# Mutating a nanobody against queuine tRNA-ribosyltransferase

Target, queuine tRNA-ribosyltransferase: MPQLPVEKPNHLLGIGDLPSIEQAVVLGIDTFDSSHPTRCARHGLLFSNSGNVKILQTSYKNAFEPIDAECTCIVCTKYTKAYIHHLFKAHEITGLTLATIHNLHFMVQLMNNYRQRILNGEI

Starting nanobody (numbered sequentially, not by an antibody scheme): EVQLVESGGGLVQAGGSLGLSCSASGLTFDTIMMGWYRQAPGKQREFVARILNEANRAYADTVKGRFTISRDNAKNTVYLQMNSLKPEDTAVYYCSSKDRDGLAYWGQGTLVTVSS

Every structure and binding effect here is computed rather than measured.

## Candidate 1

Mutating the binder with Arg50Lys and Leu52Phe in CDR2 and Leu103Ile in CDR3 is predicted to impair binding severely. In the starting reference, Arg50 hydrogen-bonds to the backbone of target Ala69 and Cys76, Leu52 rests against target Thr77, and Leu103 against target Asn112 and Gln116. The mutant has no reliable docking position, and any of the three changes could be responsible.

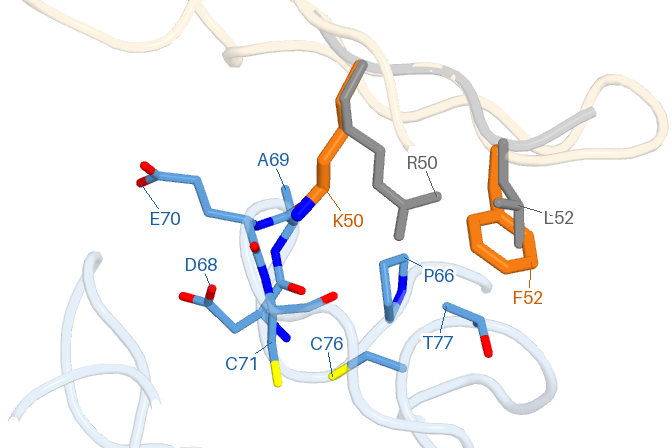
Arg50Lys and Leu52Phe overlaid on the reference pose near target Ala69, Cys76 and Thr77, with old side chains gray, new ones orange and target residues blue. Only one of the repeated predictions is pictured each time, with dashes for its possible hydrogen bonds; the text counts only contacts that most of the models share.

## Candidate 2

Arg100Ile with Leu103Pro, both in CDR3, is predicted to be very harmful. The backbone of binder Arg100 normally hydrogen-bonds to target Thr72 and His105, but no convincing complex emerges here. Proline restricts backbone geometry and may distort the loop that makes those bonds.

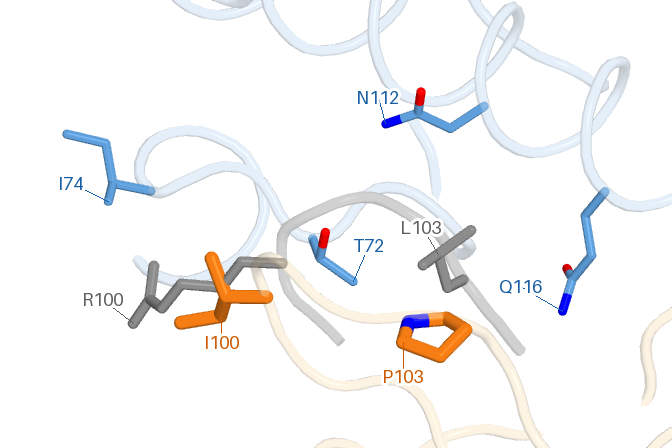
Arg100Ile and Leu103Pro overlaid on the reference pose near target Thr72, Asn112 and Gln116.

## Candidate 3

Arg100Gly, Gly102Trp and Leu103Arg together are predicted to destabilize the complex greatly. Binder Gly102 only grazes target Gln109 and Asn113 in the reference, and the mutant's placement is uncertain. Added flexibility at 100, bulk at 102 and charge at 103 are all plausible causes.

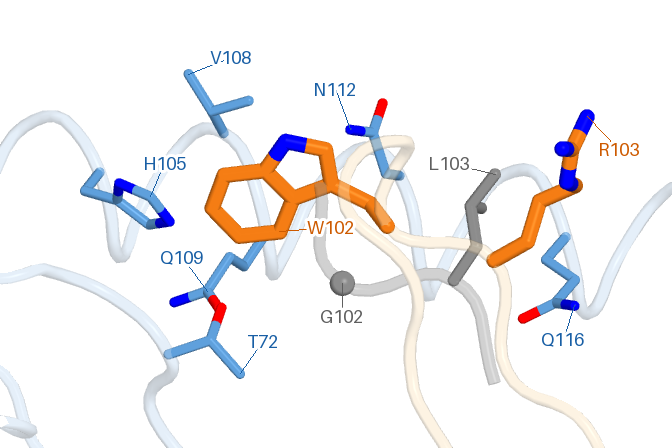
Gly102Trp and Leu103Arg overlaid on the reference pose near target Gln109, Asn112 and Gln116.

## Candidate 4

Pairing Arg50Leu with Leu103Ile is predicted to impair binding sharply, leaving no dependable pose. Leucine's side chain cannot replace arginine's hydrogen bonds to the target backbone. However, both candidates that remove Arg50 also carry Leu103Ile, so the branched isoleucine is equally suspect.

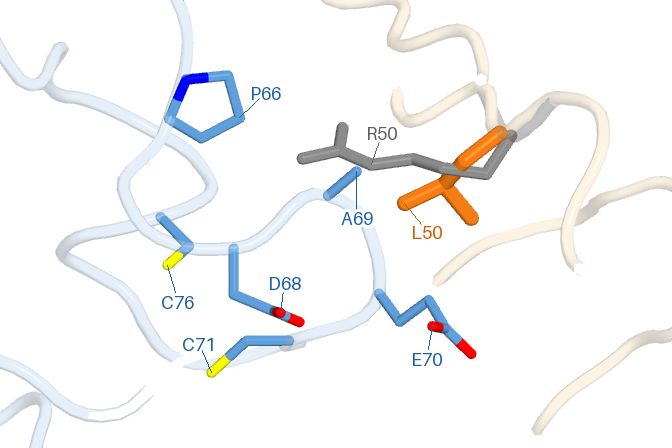
Arg50Leu overlaid on the reference pose near target Ala69 and Cys76.

## Candidate 5

Asp99Ala in CDR3 is predicted to be harmless but no improvement, so the reference stays. A backbone hydrogen bond to target Thr72 gives way to a faint contact, which suggests that neither this bond nor the acidic side chain is essential.

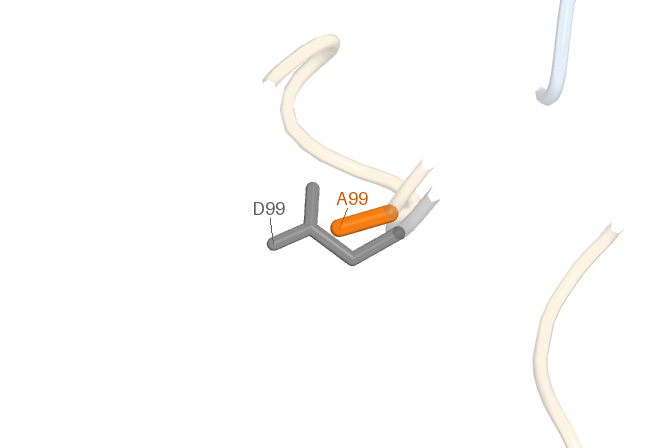
Asp99Ala, with no target residue close enough to draw.

## Candidate 6

On its own, Leu52Gly is predicted to be highly harmful. Glycine removes the side chain that lies against target Thr77, and the binder no longer docks convincingly. Lost packing, a floppier CDR2 or both could explain this.

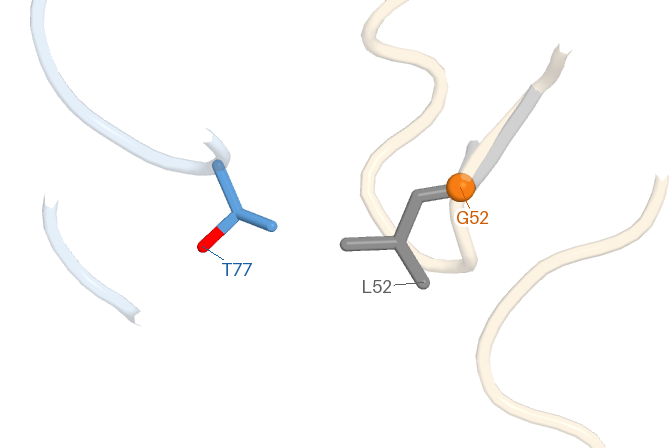
Leu52Gly overlaid on the reference pose beside target Thr77.

## Candidate 7

Asp101Leu with Leu103Tyr in CDR3 is predicted to improve binding, and both enter the reference. Binder residue 101 keeps its backbone hydrogen bond to target Asn112, while Tyr103 takes over the packing against target Asn112 and Gln116. A broad ring may cover this helix surface better, or losing the charge at 101 may help.

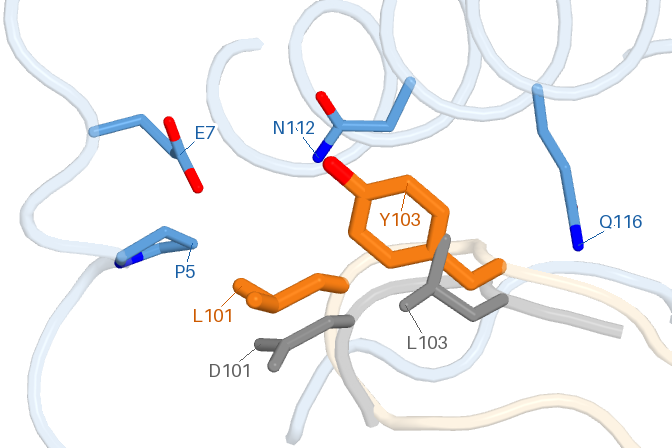
Asp101Leu and Leu103Tyr with target Pro5, Glu7, Asn112 and Gln116.

## Candidate 8

Asn53Ser in CDR2 is predicted to stabilize the complex and is carried forward. Neither side chain holds a steady target contact. Elsewhere, binder Arg50 loses its bond to target Cys76, and binder Ala58 its packing against target Ala69, so the contacts do not explain the gain.

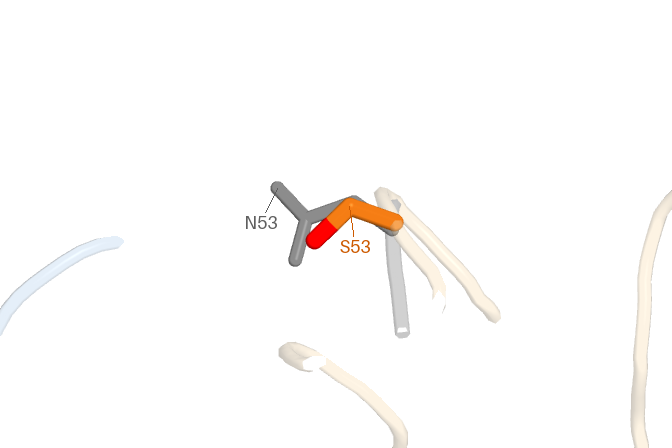
Asn53Ser, with no target residue near enough to show.

## Candidate 9

Combining Arg100Ile, Leu101Asp and Tyr103Phe is predicted to be harmful. Binder Ile100 keeps the backbone bonds and adds packing against target His105, and binder Arg50 regains its bond to target Cys76. Phe103 preserves the ring packing but lacks the hydrogen bond that Tyr103 now makes to target Asn112. That loss, or the restored charge at 101, may outweigh the added contacts.

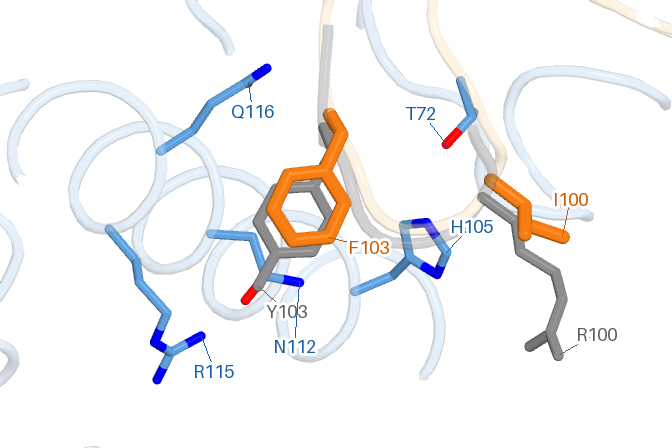
Tyr103Phe and Arg100Ile with target Thr72, His105, Asn112 and Gln116.

## Candidate 10

Leu52Phe, Ala58Glu and Tyr103Phe are predicted to destabilize the complex badly, with no trustworthy pose. The set adds bulk beside target Thr77, places a charge where CDR2 skims target Ala69, and removes the tyrosine hydroxyl. Their effects cannot be separated.

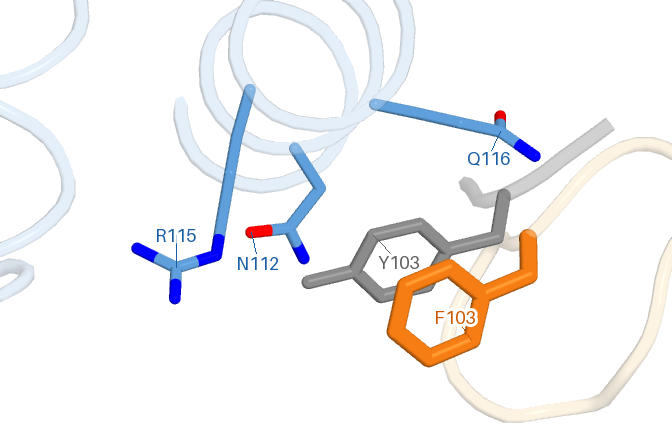
Tyr103Phe overlaid on the reference pose near target Asn112, Arg115 and Gln116.

## Candidate 11

Asn56Ile in CDR2 plus Tyr103Thr is predicted to impair binding drastically. The docking is uncertain, but isoleucine has no polar group to replace binder Asn56's bond to the backbone of target Thr77. Threonine is also probably too short to span target Asn112 and Gln116.

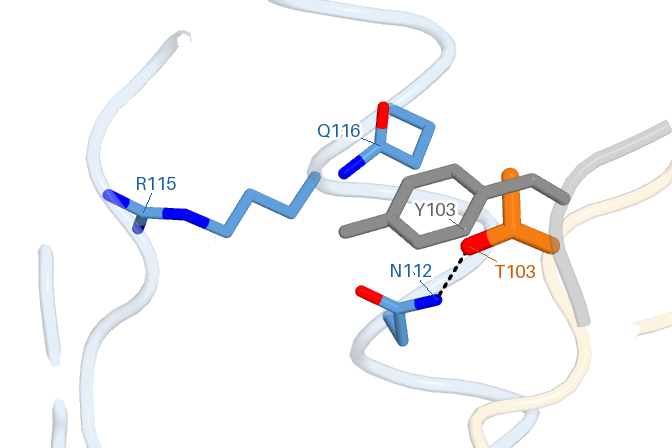
Tyr103Thr with target Asn112, Arg115 and Gln116.

## Candidate 12

Ala55Asp in CDR2 is predicted to be helpful and joins the reference. The position has no lasting target contact before or after, so an effect on loop shape or overall charge is only a guess.

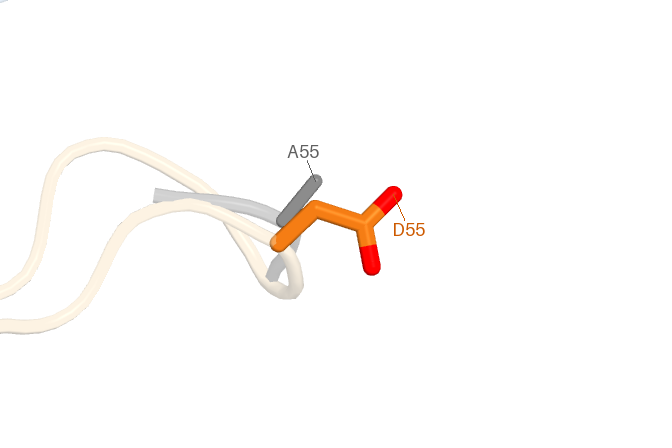
Ala55Asp, with no target residue within drawing range.

## Candidate 13

Gly102Met alone is predicted to be very harmful. The glycine brushes target Thr72 and Gln109, whereas the mutant cannot be placed reliably. Together with the earlier tryptophan, this suggests that CDR3 needs glycine's small size or backbone freedom here.

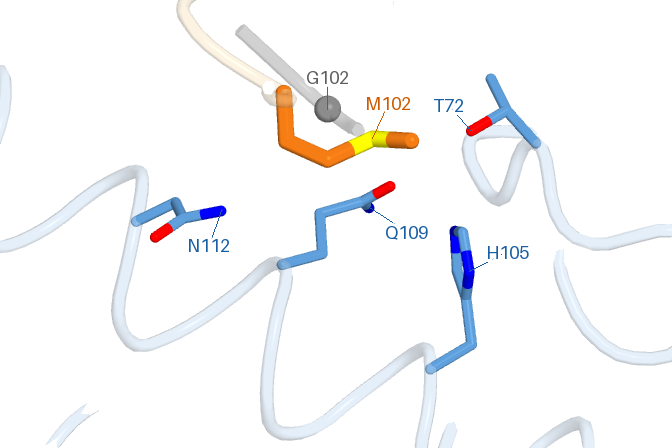
Gly102Met with target Thr72, His105, Gln109 and Asn112.

## Candidate 14

Ile32Val in CDR1 is predicted to destabilize the complex. Isoleucine leans on target Thr72, and valine, one carbon smaller, loses steady contact. Binder Met33 also stops packing against target Glu70, and a regained backbone bond from binder Asp99 to target Thr72 apparently does not compensate.

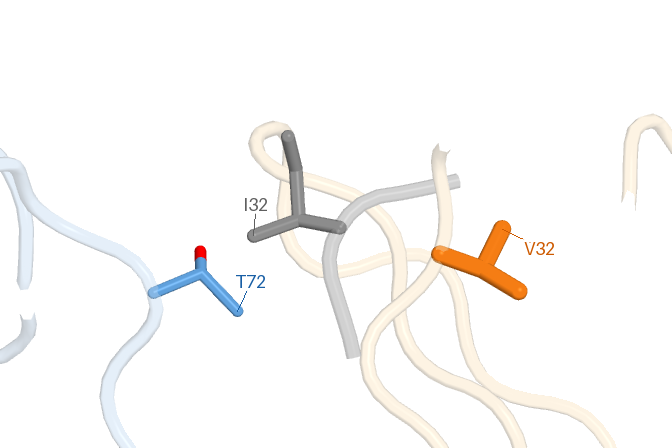
Ile32Val beside target Thr72.

## Candidate 15

Asp99Thr is predicted to impair binding greatly, and no credible pose remains. Binder Asp99 has only a glancing contact with target Thr72, and alanine was tolerated earlier, so contacts explain little. Threonine's branching next to the backbone might disturb this version of CDR3.

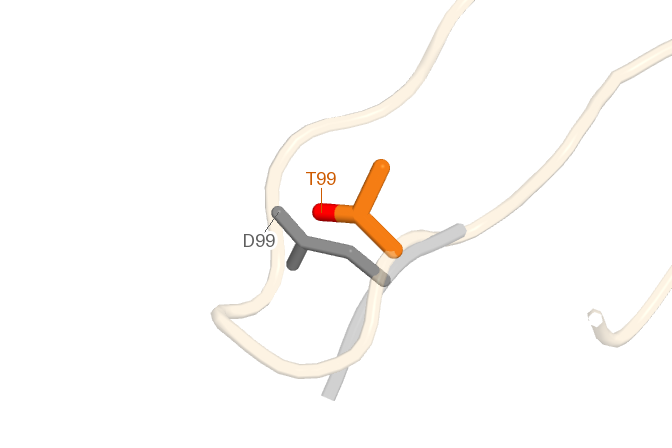
Asp99Thr overlaid on the reference pose, with no target residue close enough to draw.

## Candidate 16

Ile32Thr is predicted to be harmful. Like valine, the smaller threonine loses touch with target Thr72, and binder Met33 again gives up its packing against target Glu70. Binder Tyr103 also loses its bond to target Asn112. This reference seems to need isoleucine's reach.

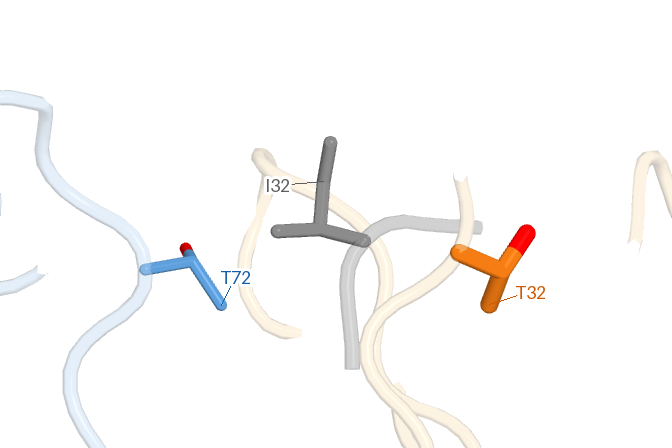
Ile32Thr beside target Thr72.

## Candidate 17

Together, Phe29Pro, Leu52Ile and Arg100Tyr are predicted to improve binding, giving a new reference. Position 29 in CDR1 has no steady target contact either way, and Ile52 maintains the packing against target Thr77. Tyr100 keeps both backbone bonds and now lies against target His105. That ring contact is a plausible contributor, though it is not tested alone.

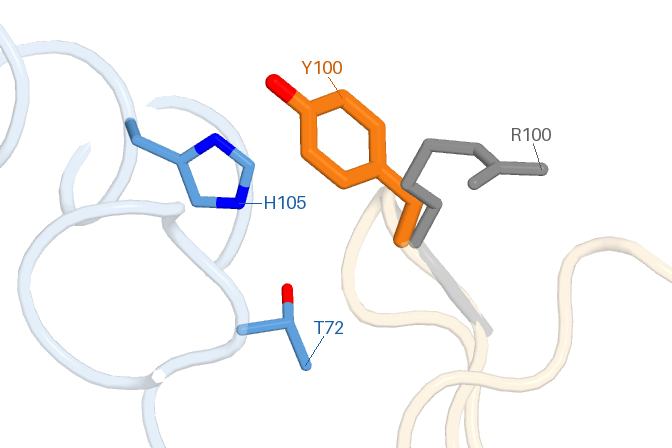
Arg100Tyr with target Thr72 and His105.

## Candidate 18

Repeated on this reference, Ile32Val is predicted to be harmless, with no gain, and Ile32 stays. This time valine still reaches target Thr72, which may explain the difference. A mutation's cost can depend on the sequence around it.

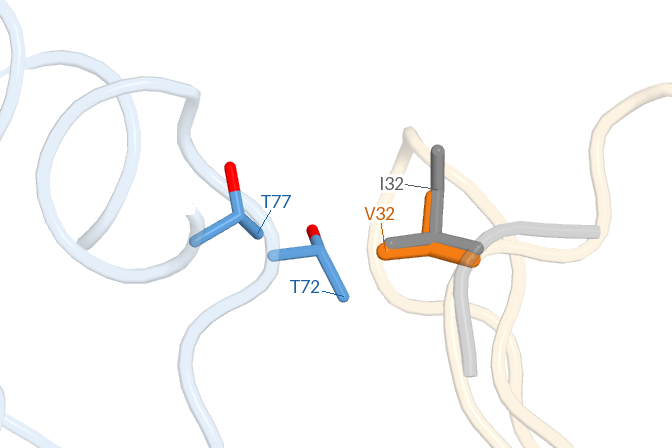
Ile32Val with target Thr72 and Thr77.

## Candidate 19

Met34Leu, Asp99Thr and Tyr100Phe are predicted to stabilize the complex, and all three are kept. Position 34 in CDR1 still lacks steady target contact, and 99 still just skims target Thr72. Phe100 retains the backbone bonds and the packing against target His105, while binder Tyr103 loses its bond to target Asn112. These contacts do not account for the gain. Asp99Thr was very harmful alone, so its changed surroundings presumably accommodate it.

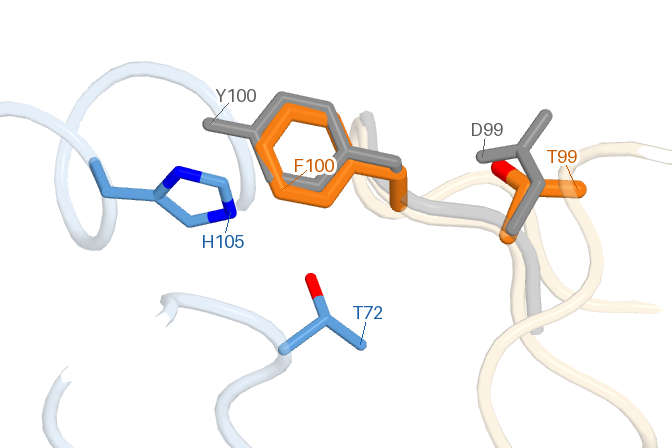
Tyr100Phe and Asp99Thr with target Thr72 and His105.

## What the predictions favor

Candidate 19 is the best overall, with a confidently modelled interface and far better predicted binding than the start. It carries Phe29Pro, Met34Leu, Leu52Ile, Asn53Ser, Ala55Asp, Asp99Thr, Arg100Phe, Asp101Leu and Leu103Tyr.

Final sequence: EVQLVESGGGLVQAGGSLGLSCSASGLTPDTIMLGWYRQAPGKQREFVARIISEDNRAYADTVKGRFTISRDNAKNTVYLQMNSLKPEDTAVYYCSSKTFLGYAYWGQGTLVTVSS

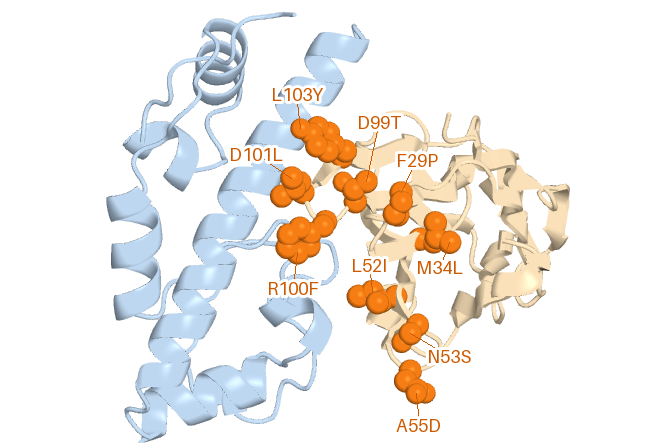
The final complex, with the target pale blue, the binder pale orange and side chains that differ from the start as orange spheres.

In CDR3, the predictions favor aromatic rings at 100, against target His105, and at 103, where tyrosine covers target Asn112 and Gln116. Between them sit leucine at 101 and glycine at 102. The backbone at 100, 101 and 104 hydrogen-bonds to target Thr72, His105, Asn112 and Gln116, so loop shape probably matters too.

Elsewhere they favor nonpolar packing: binder Ile32 and Met33 on target Thr72, binder Phe47 on target Ala69 and Glu70, and leucine or isoleucine at 52 on target Thr77. Binder Arg50, Asn56 and Lys98 supply polar side chains that bond to the target backbone. Binder Tyr37 bonds to target Glu70, and binder Lys64 forms a salt bridge with target Glu65. None of these polar residues is tested alone.

The predictions argue against glycine at 52 and bulk at 102, and less directly against replacing Arg50, Asn56 or Tyr103. Valine at 32 and threonine at 99 are tolerated only in some backgrounds, so they need rechecking whenever the surrounding sequence changes.